# Mutating a minibinder against a sea star C-type lectin protein

The target was a C-type lectin domain-containing protein from Patiria miniata, possibly just one domain of it: MRNVWQVLLVLFAILNQKSLADGPCRRIARYTVYDCEPAWQAFKDNCYLRVAEGKNYSDAKQHCQSYSKQWRPTHLASILSDDENQFIATLIDSSDTWIGYNDLAVEGVYTWLDGSPAGYTNWKPGFPVGDAYGNQDCIHMFEGPQWKEFYCDGKMNFVCKMPRHVPLSKRTDSR

The starting design was a 63-residue minibinder: RKLDFSEKPLIIDVYLMKDENGEEIYHVVGYEPDGNSASFDLALEQFDIKYINSKIVKKLEAQ

The site centered on a target strand running from Arg26 to Val33. The binder's first strand paired with it through backbone hydrogen bonds, a binder loop reached the target's Tyr34 and Asp35, and a binder helix rested against the target's Tyr31 and Val33.

Nothing here was measured: the structures were predicted, and every binding outcome was inferred from them. Each variant was made from, and compared with, the best design up to that point, called the reference.

## 1. Ile12Gln

Ile12Gln ranked lower than the starting design. Ile12, in the binder's first strand, had packed against the target's Tyr31 and shared a backbone hydrogen bond with it. With glutamine, no reliable pose emerged, perhaps because a polar amide suited that aromatic surface less than a hydrophobic side chain did.

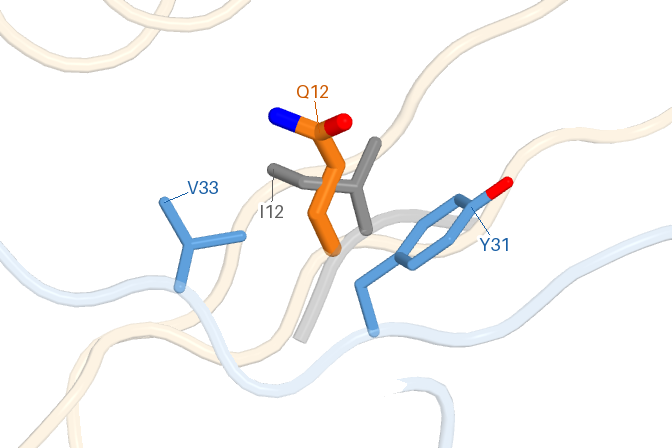
Ile12Gln near target Tyr31 and Val33, with the old side chain gray, the new one orange and target residues blue. The close-ups each come from a single predicted structure, whose polar contacts are dashed; a bond that most other predictions lack is treated as absent in the text.

## 2. Pro9Gly

With Pro9Gly, computed binding went up sharply, and this variant became the reference. The loop proline had rested on the target's Thr32 and Tyr34, which glycine only grazed. Elsewhere, binder Ile12 gained packing on target Val33, binder Asp13 on target Arg30, and binder Asn53 formed a hydrogen bond to target His165. Glycine's flexibility may have let the adjoining strand settle more closely.

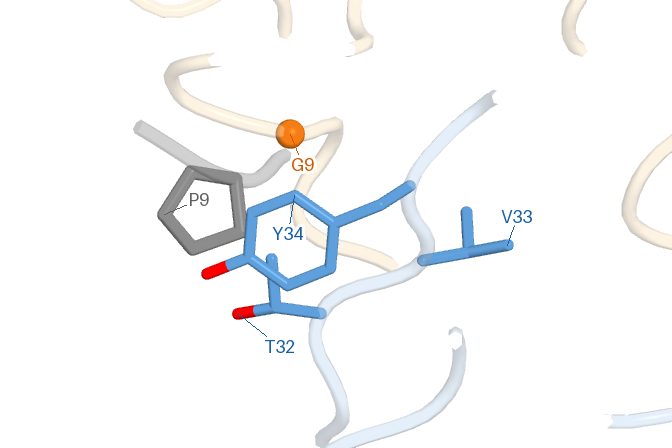
Pro9Gly beside target Thr32, Val33 and Tyr34.

## 3. Glu7Asp and Val14Ile

Glu7Asp with Val14Ile was favored by the calculation, and both were carried forward. In the loop, the shorter aspartate kept the salt bridge to target Lys69 without sitting close to the like-charged target Glu37. In the strand, the larger isoleucine kept valine's backbone bonds and packing with target Ile28 and Ala29. Less repulsion or fuller packing could have helped, but the pair did not separate the two.

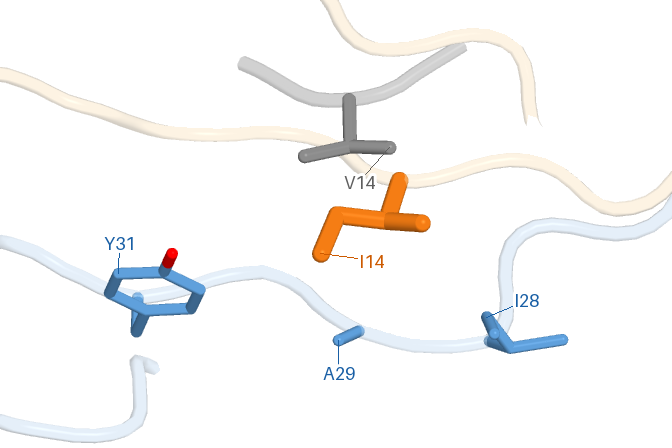
Val14Ile with target Ile28, Ala29 and Tyr31.

## 4. Phe5His

Phe5His was predicted to bind worse. The loop phenylalanine had packed on target Val33, Tyr34 and Asp35. Histidine kept the backbone bond to Asp35 but lost Val33, suggesting that a smaller, more polar ring covered this patch less well.

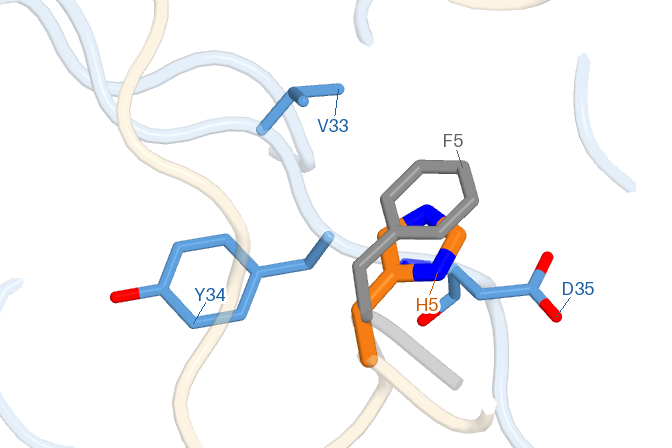
Phe5His against target Val33, Tyr34 and Asp35.

## 5. Tyr26Asp

Tyr26Asp ranked far lower. Tyr26 had reached from the binder's second strand to pack on target Ile28, and the variant had no dependable pose. A short, charged side chain was probably a poor cover for isoleucine, and may also have weakened the binder's own sheet.

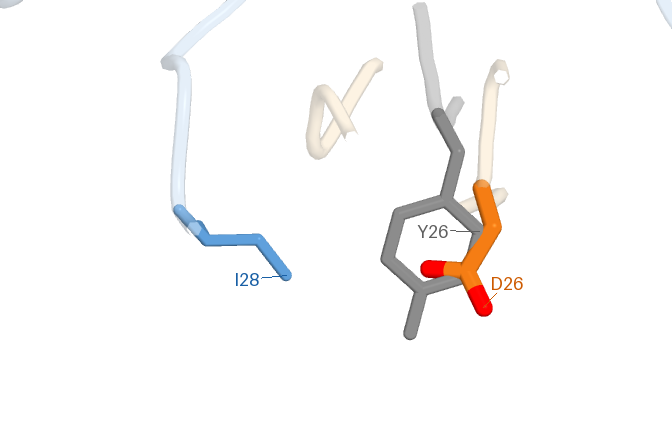
Tyr26Asp near target Ile28.

## 6. Lys8His and Leu10Phe

Together, Lys8His and Leu10Phe were strongly disfavored by the calculation. Loop position 8 only brushed target Thr32 and Tyr34 with either side chain. In the strand, Phe10 kept leucine's backbone bond to target Val33 and added packing there, but binder Ile12 lost its own contact with that valine. The ring may have displaced a useful neighbor, though this variant alone could not assign the blame.

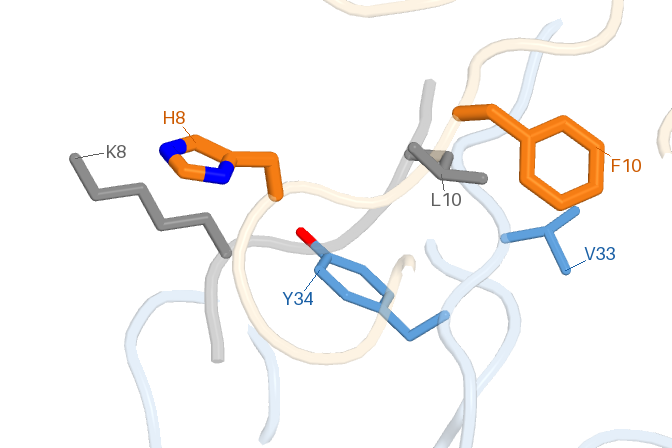
Leu10Phe and Lys8His near target Val33 and Tyr34.

## 7. Ser6Glu and Asp13Leu

Computed binding went down steeply with Ser6Glu and Asp13Leu, and the pose became uncertain. The loop serine had lain against target Asp35 and Glu37, a plausibly unfriendly place for another acid. The strand aspartate had packed on target Arg27 and Arg30 and formed a salt bridge with the latter, which leucine could not do. Either change might have been responsible.

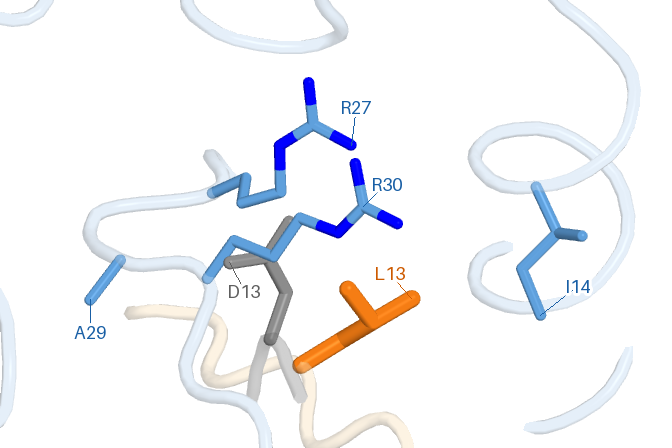
Asp13Leu near target Arg27, Ala29 and Arg30.

## 8. Asn53Tyr and Ser54Asp

The helix mutations Asn53Tyr and Ser54Asp ranked much worse. Asn53 had packed on target Tyr31 and Val33 and hydrogen-bonded to Tyr31. Tyrosine left Tyr31 and reached target Tyr34 and Asp35, bonding to the latter, while the pose shifted and binder Phe5 lost its packing on both. Position 54 had no stable contact before or after, so crowding by the tyrosine seemed the likelier cause.

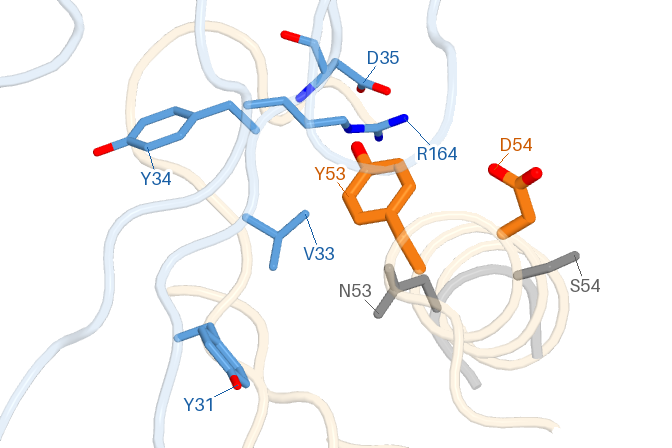
Asn53Tyr and Ser54Asp with target Tyr31, Val33, Tyr34 and Asp35.

## 9. Phe5Pro

Phe5Pro was predicted to bind far worse, and no convincing pose was found. Proline lacks both the ring that covered target Val33 and Tyr34 and a backbone NH, so it may have disrupted the packing and the backbone bond to target Asp35 at once.

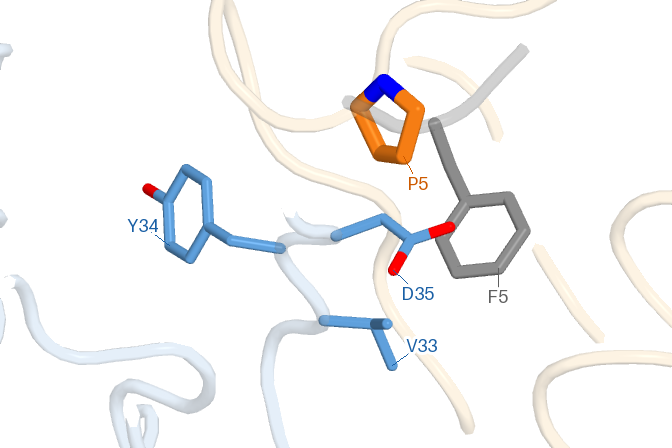
Phe5Pro near target Val33, Tyr34 and Asp35.

## 10. Ile11Pro and Asp13Arg

Ile11Pro plus Asp13Arg ranked far below the reference, with no trustworthy pose. Both replaced strand residues that had packed on target Arg30. Proline tends to distort strands, and arginine put a positive charge where aspartate had paired with one, so each offered a possible explanation.

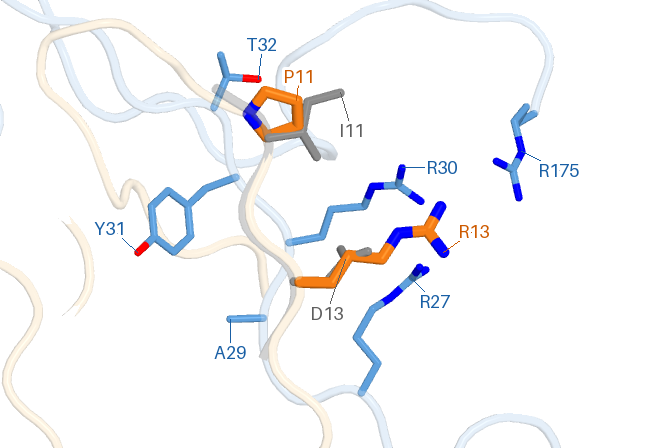
Asp13Arg and Ile11Pro, laid onto the earlier design's pose, near target Arg27, Arg30 and Thr32.

## 11. Leu10Phe

On its own, Leu10Phe ranked lower. As in variant 6, the ring gained target Val33 while binder Ile12 lost it, binder Phe5 lost target Tyr34, and binder Asp4 approached the like-charged target Asp35. The extra bulk apparently cost more than it added. Variant 6's larger drop suggested a further penalty from Lys8His, which the contacts did not explain.

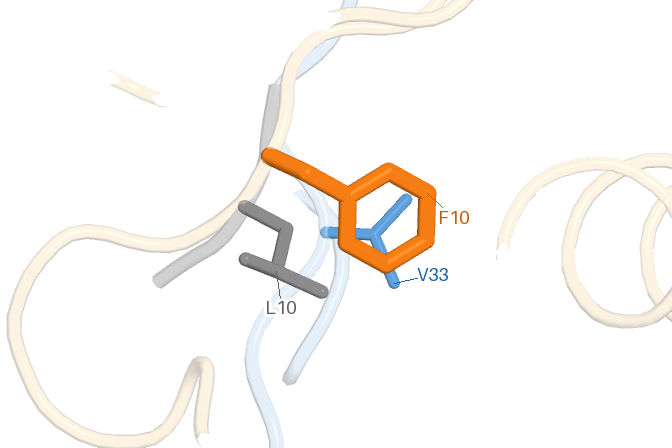
Leu10Phe against target Val33.

## 12. Phe5Leu and Leu16Pro

Phe5Leu combined with Leu16Pro sent computed binding down a long way. Leu5, like histidine earlier, missed target Val33. Pro16 touched target Ile28 but lost the backbone bond to target Arg26, and its binder neighbors Tyr15 and Met17 lost packing on target Arg26 and Cys25, respectively. That end of the strand pairing appeared to have frayed.

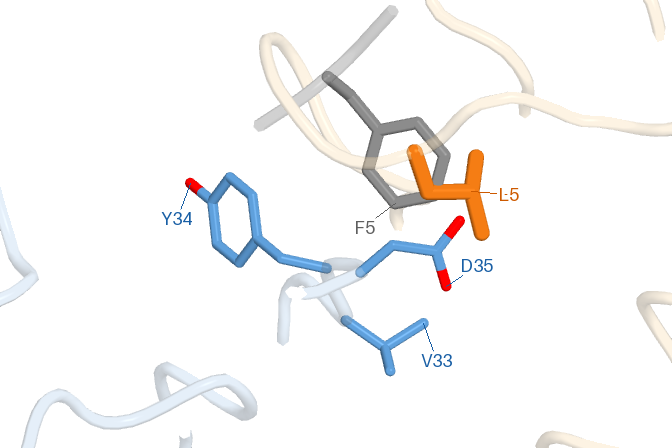
Phe5Leu beside target Val33, Tyr34 and Asp35.

## 13. Ile12Tyr

Ile12Tyr was disfavored by the calculation. Tyrosine kept the backbone bond to target Tyr31 and packed on it and target Val33, but the pose moved, and binder Asn53 lost its hold on Tyr31. Taken with the glutamine result, this suggested that position 12 needed to be both hydrophobic and compact.

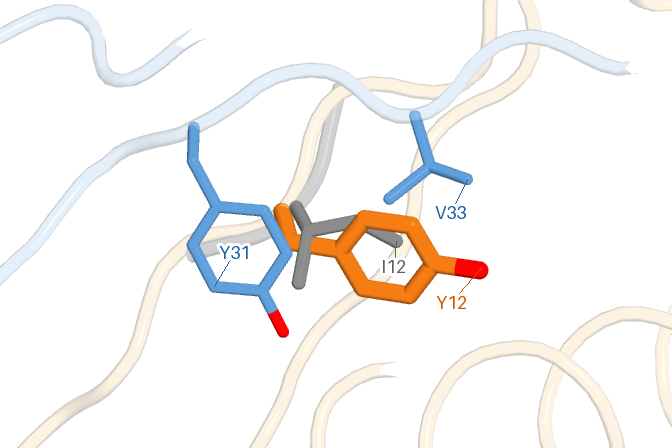
Ile12Tyr with target Tyr31 and Val33, the old binder laid onto the new pose.

## 14. Phe5Leu and Ile14Val

Phe5Leu with Ile14Val was predicted to bind worse. Leu5 again failed to reach target Val33, while Val14 kept the same contacts with target Ile28 and Ala29 as isoleucine. Neither mutation was isolated, but the milder drop hinted that Leu16Pro had contributed to the result in variant 12.

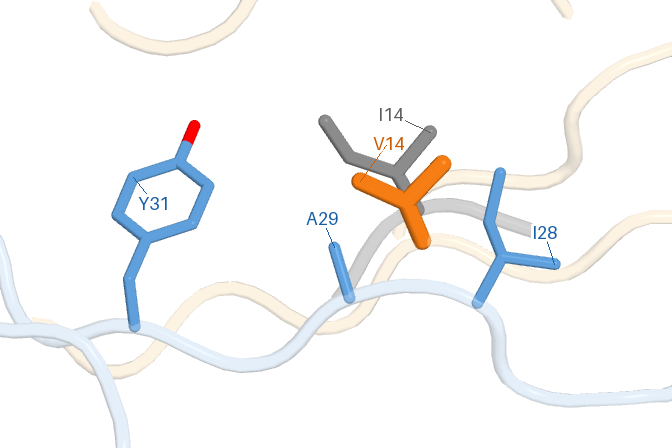
Ile14Val with target Ile28, Ala29 and Tyr31.

## 15. Leu10Phe and Leu16Arg

Leu10Phe and Leu16Arg together ranked worse. Phe10 again packed on target Val33. Arg16 preserved the backbone bond to target Arg26 and added packing, at the price of bringing like charges together. Since Leu10Phe alone had also ranked worse, the arginine's effect remained unclear.

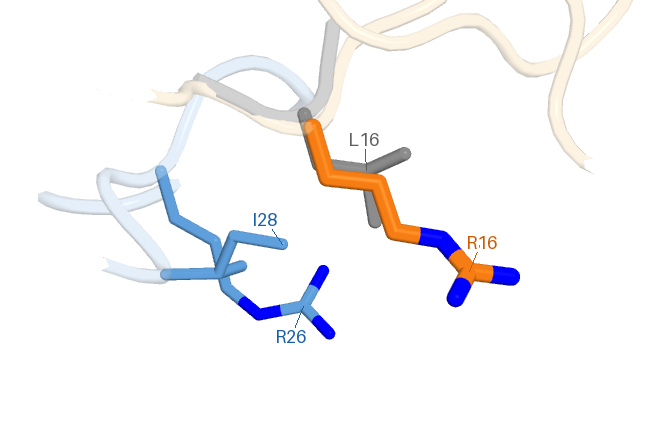
Leu16Arg near target Arg26 and Ile28.

## 16. Lys8Tyr and Asn53Tyr

With Lys8Tyr and Asn53Tyr, computed binding went down markedly. Tyr8, like lysine, hardly met the target. Tyr53 again gave up target Tyr31 for Tyr34 and Asp35, the pose shifted, and binder Phe5 lost its packing on those two residues. The repeated pattern strengthened the case for crowding, although Asn53Tyr was never tried alone.

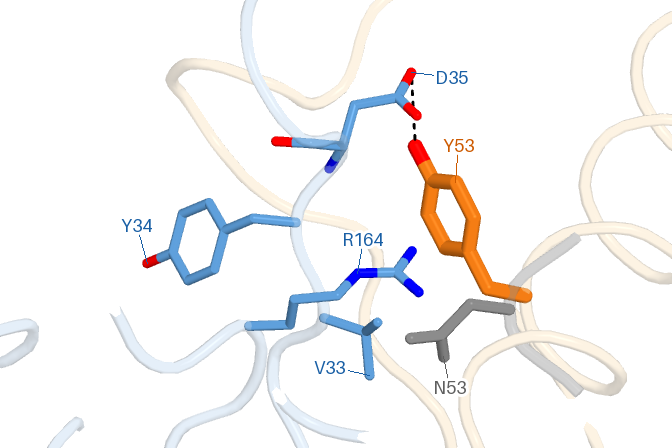
Asn53Tyr near target Val33, Tyr34 and Asp35, the old binder laid onto the new pose.

## 17. Ile49Arg

Ile49Arg ranked higher and became the reference. The helix isoleucine had packed only on target Tyr31. Arginine kept that contact, formed a salt bridge with target Asp45, and both packed on and hydrogen-bonded to target His165. Its long stem probably stood in for isoleucine while its charged tip reached new partners.

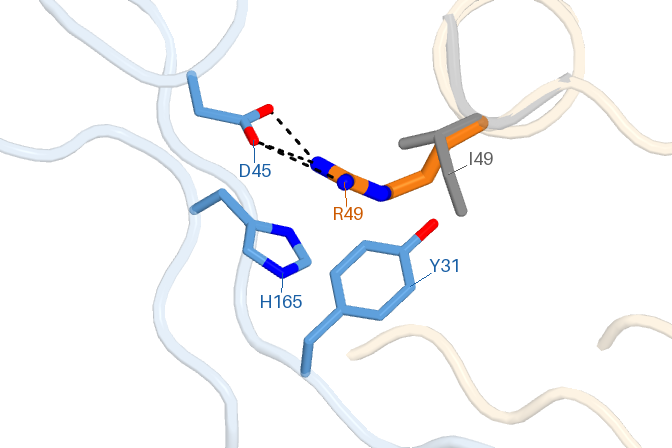
Ile49Arg with target Tyr31, Asp45 and His165.

## 18. Ile11Thr

Ile11Thr was predicted to bind much worse. Threonine still packed on target Arg30, but the salt bridge between binder Asp7 and target Lys69 disappeared. A smaller, polar side chain may have covered the arginine's stem less well, though the contacts did not fully explain so large a drop.

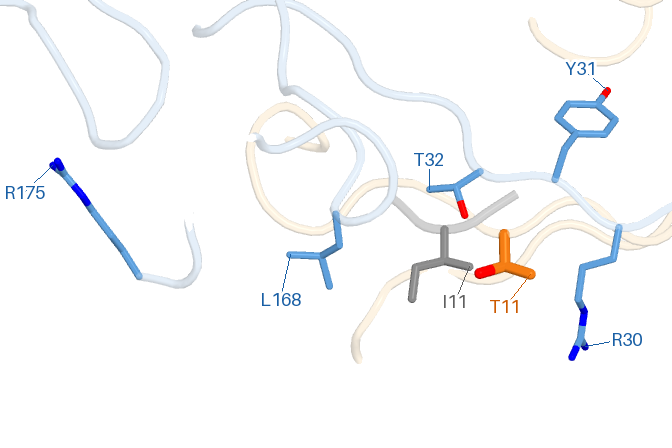
Ile11Thr near target Arg30, Tyr31 and Thr32.

## The final design

The best design was variant 17, which carried Glu7Asp, Pro9Gly, Val14Ile and Ile49Arg. It ranked far better than the start and had a confidently predicted interface.

Its sequence was: RKLDFSDKGLIIDIYLMKDENGEEIYHVVGYEPDGNSASFDLALEQFDRKYINSKIVKKLEAQ

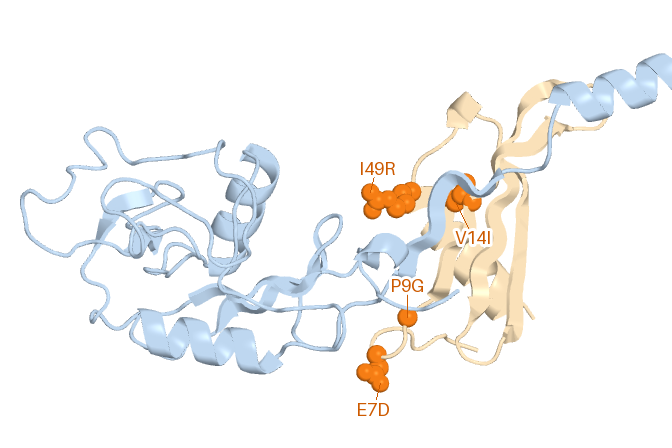
The final complex, with the target pale blue, the binder pale orange and the side chains that differ from the start as orange spheres.

## What this target wants

The predictions favored an unbroken binder strand, with positions 10, 12, 14 and 16 making backbone bonds along the target's Arg26 to Val33. They preferred aliphatic side chains there: leucine at 10 and isoleucine at 11 and 12, with isoleucine at 14 supported only by paired mutations. Binder Asp13 complemented target Arg30, and binder Tyr26 covered target Ile28.

In the binder's loop, the calculations favored phenylalanine at 5 over target Val33 and Tyr34, glycine at 9, and tentatively a short acid at 7 for target Lys69. On the helix, they favored arginine at 49, reaching target Asp45 and His165, and a small polar residue at 53 for target Tyr31.

The lower-ranked variants argued against proline at 5 or within the pairing strand, polar replacements at 5, 11, 12 and 26, and aromatic bulk at 10, 12 and probably 53. Evidence against an acid at 6, or losing the acid at 13, came only from paired mutations.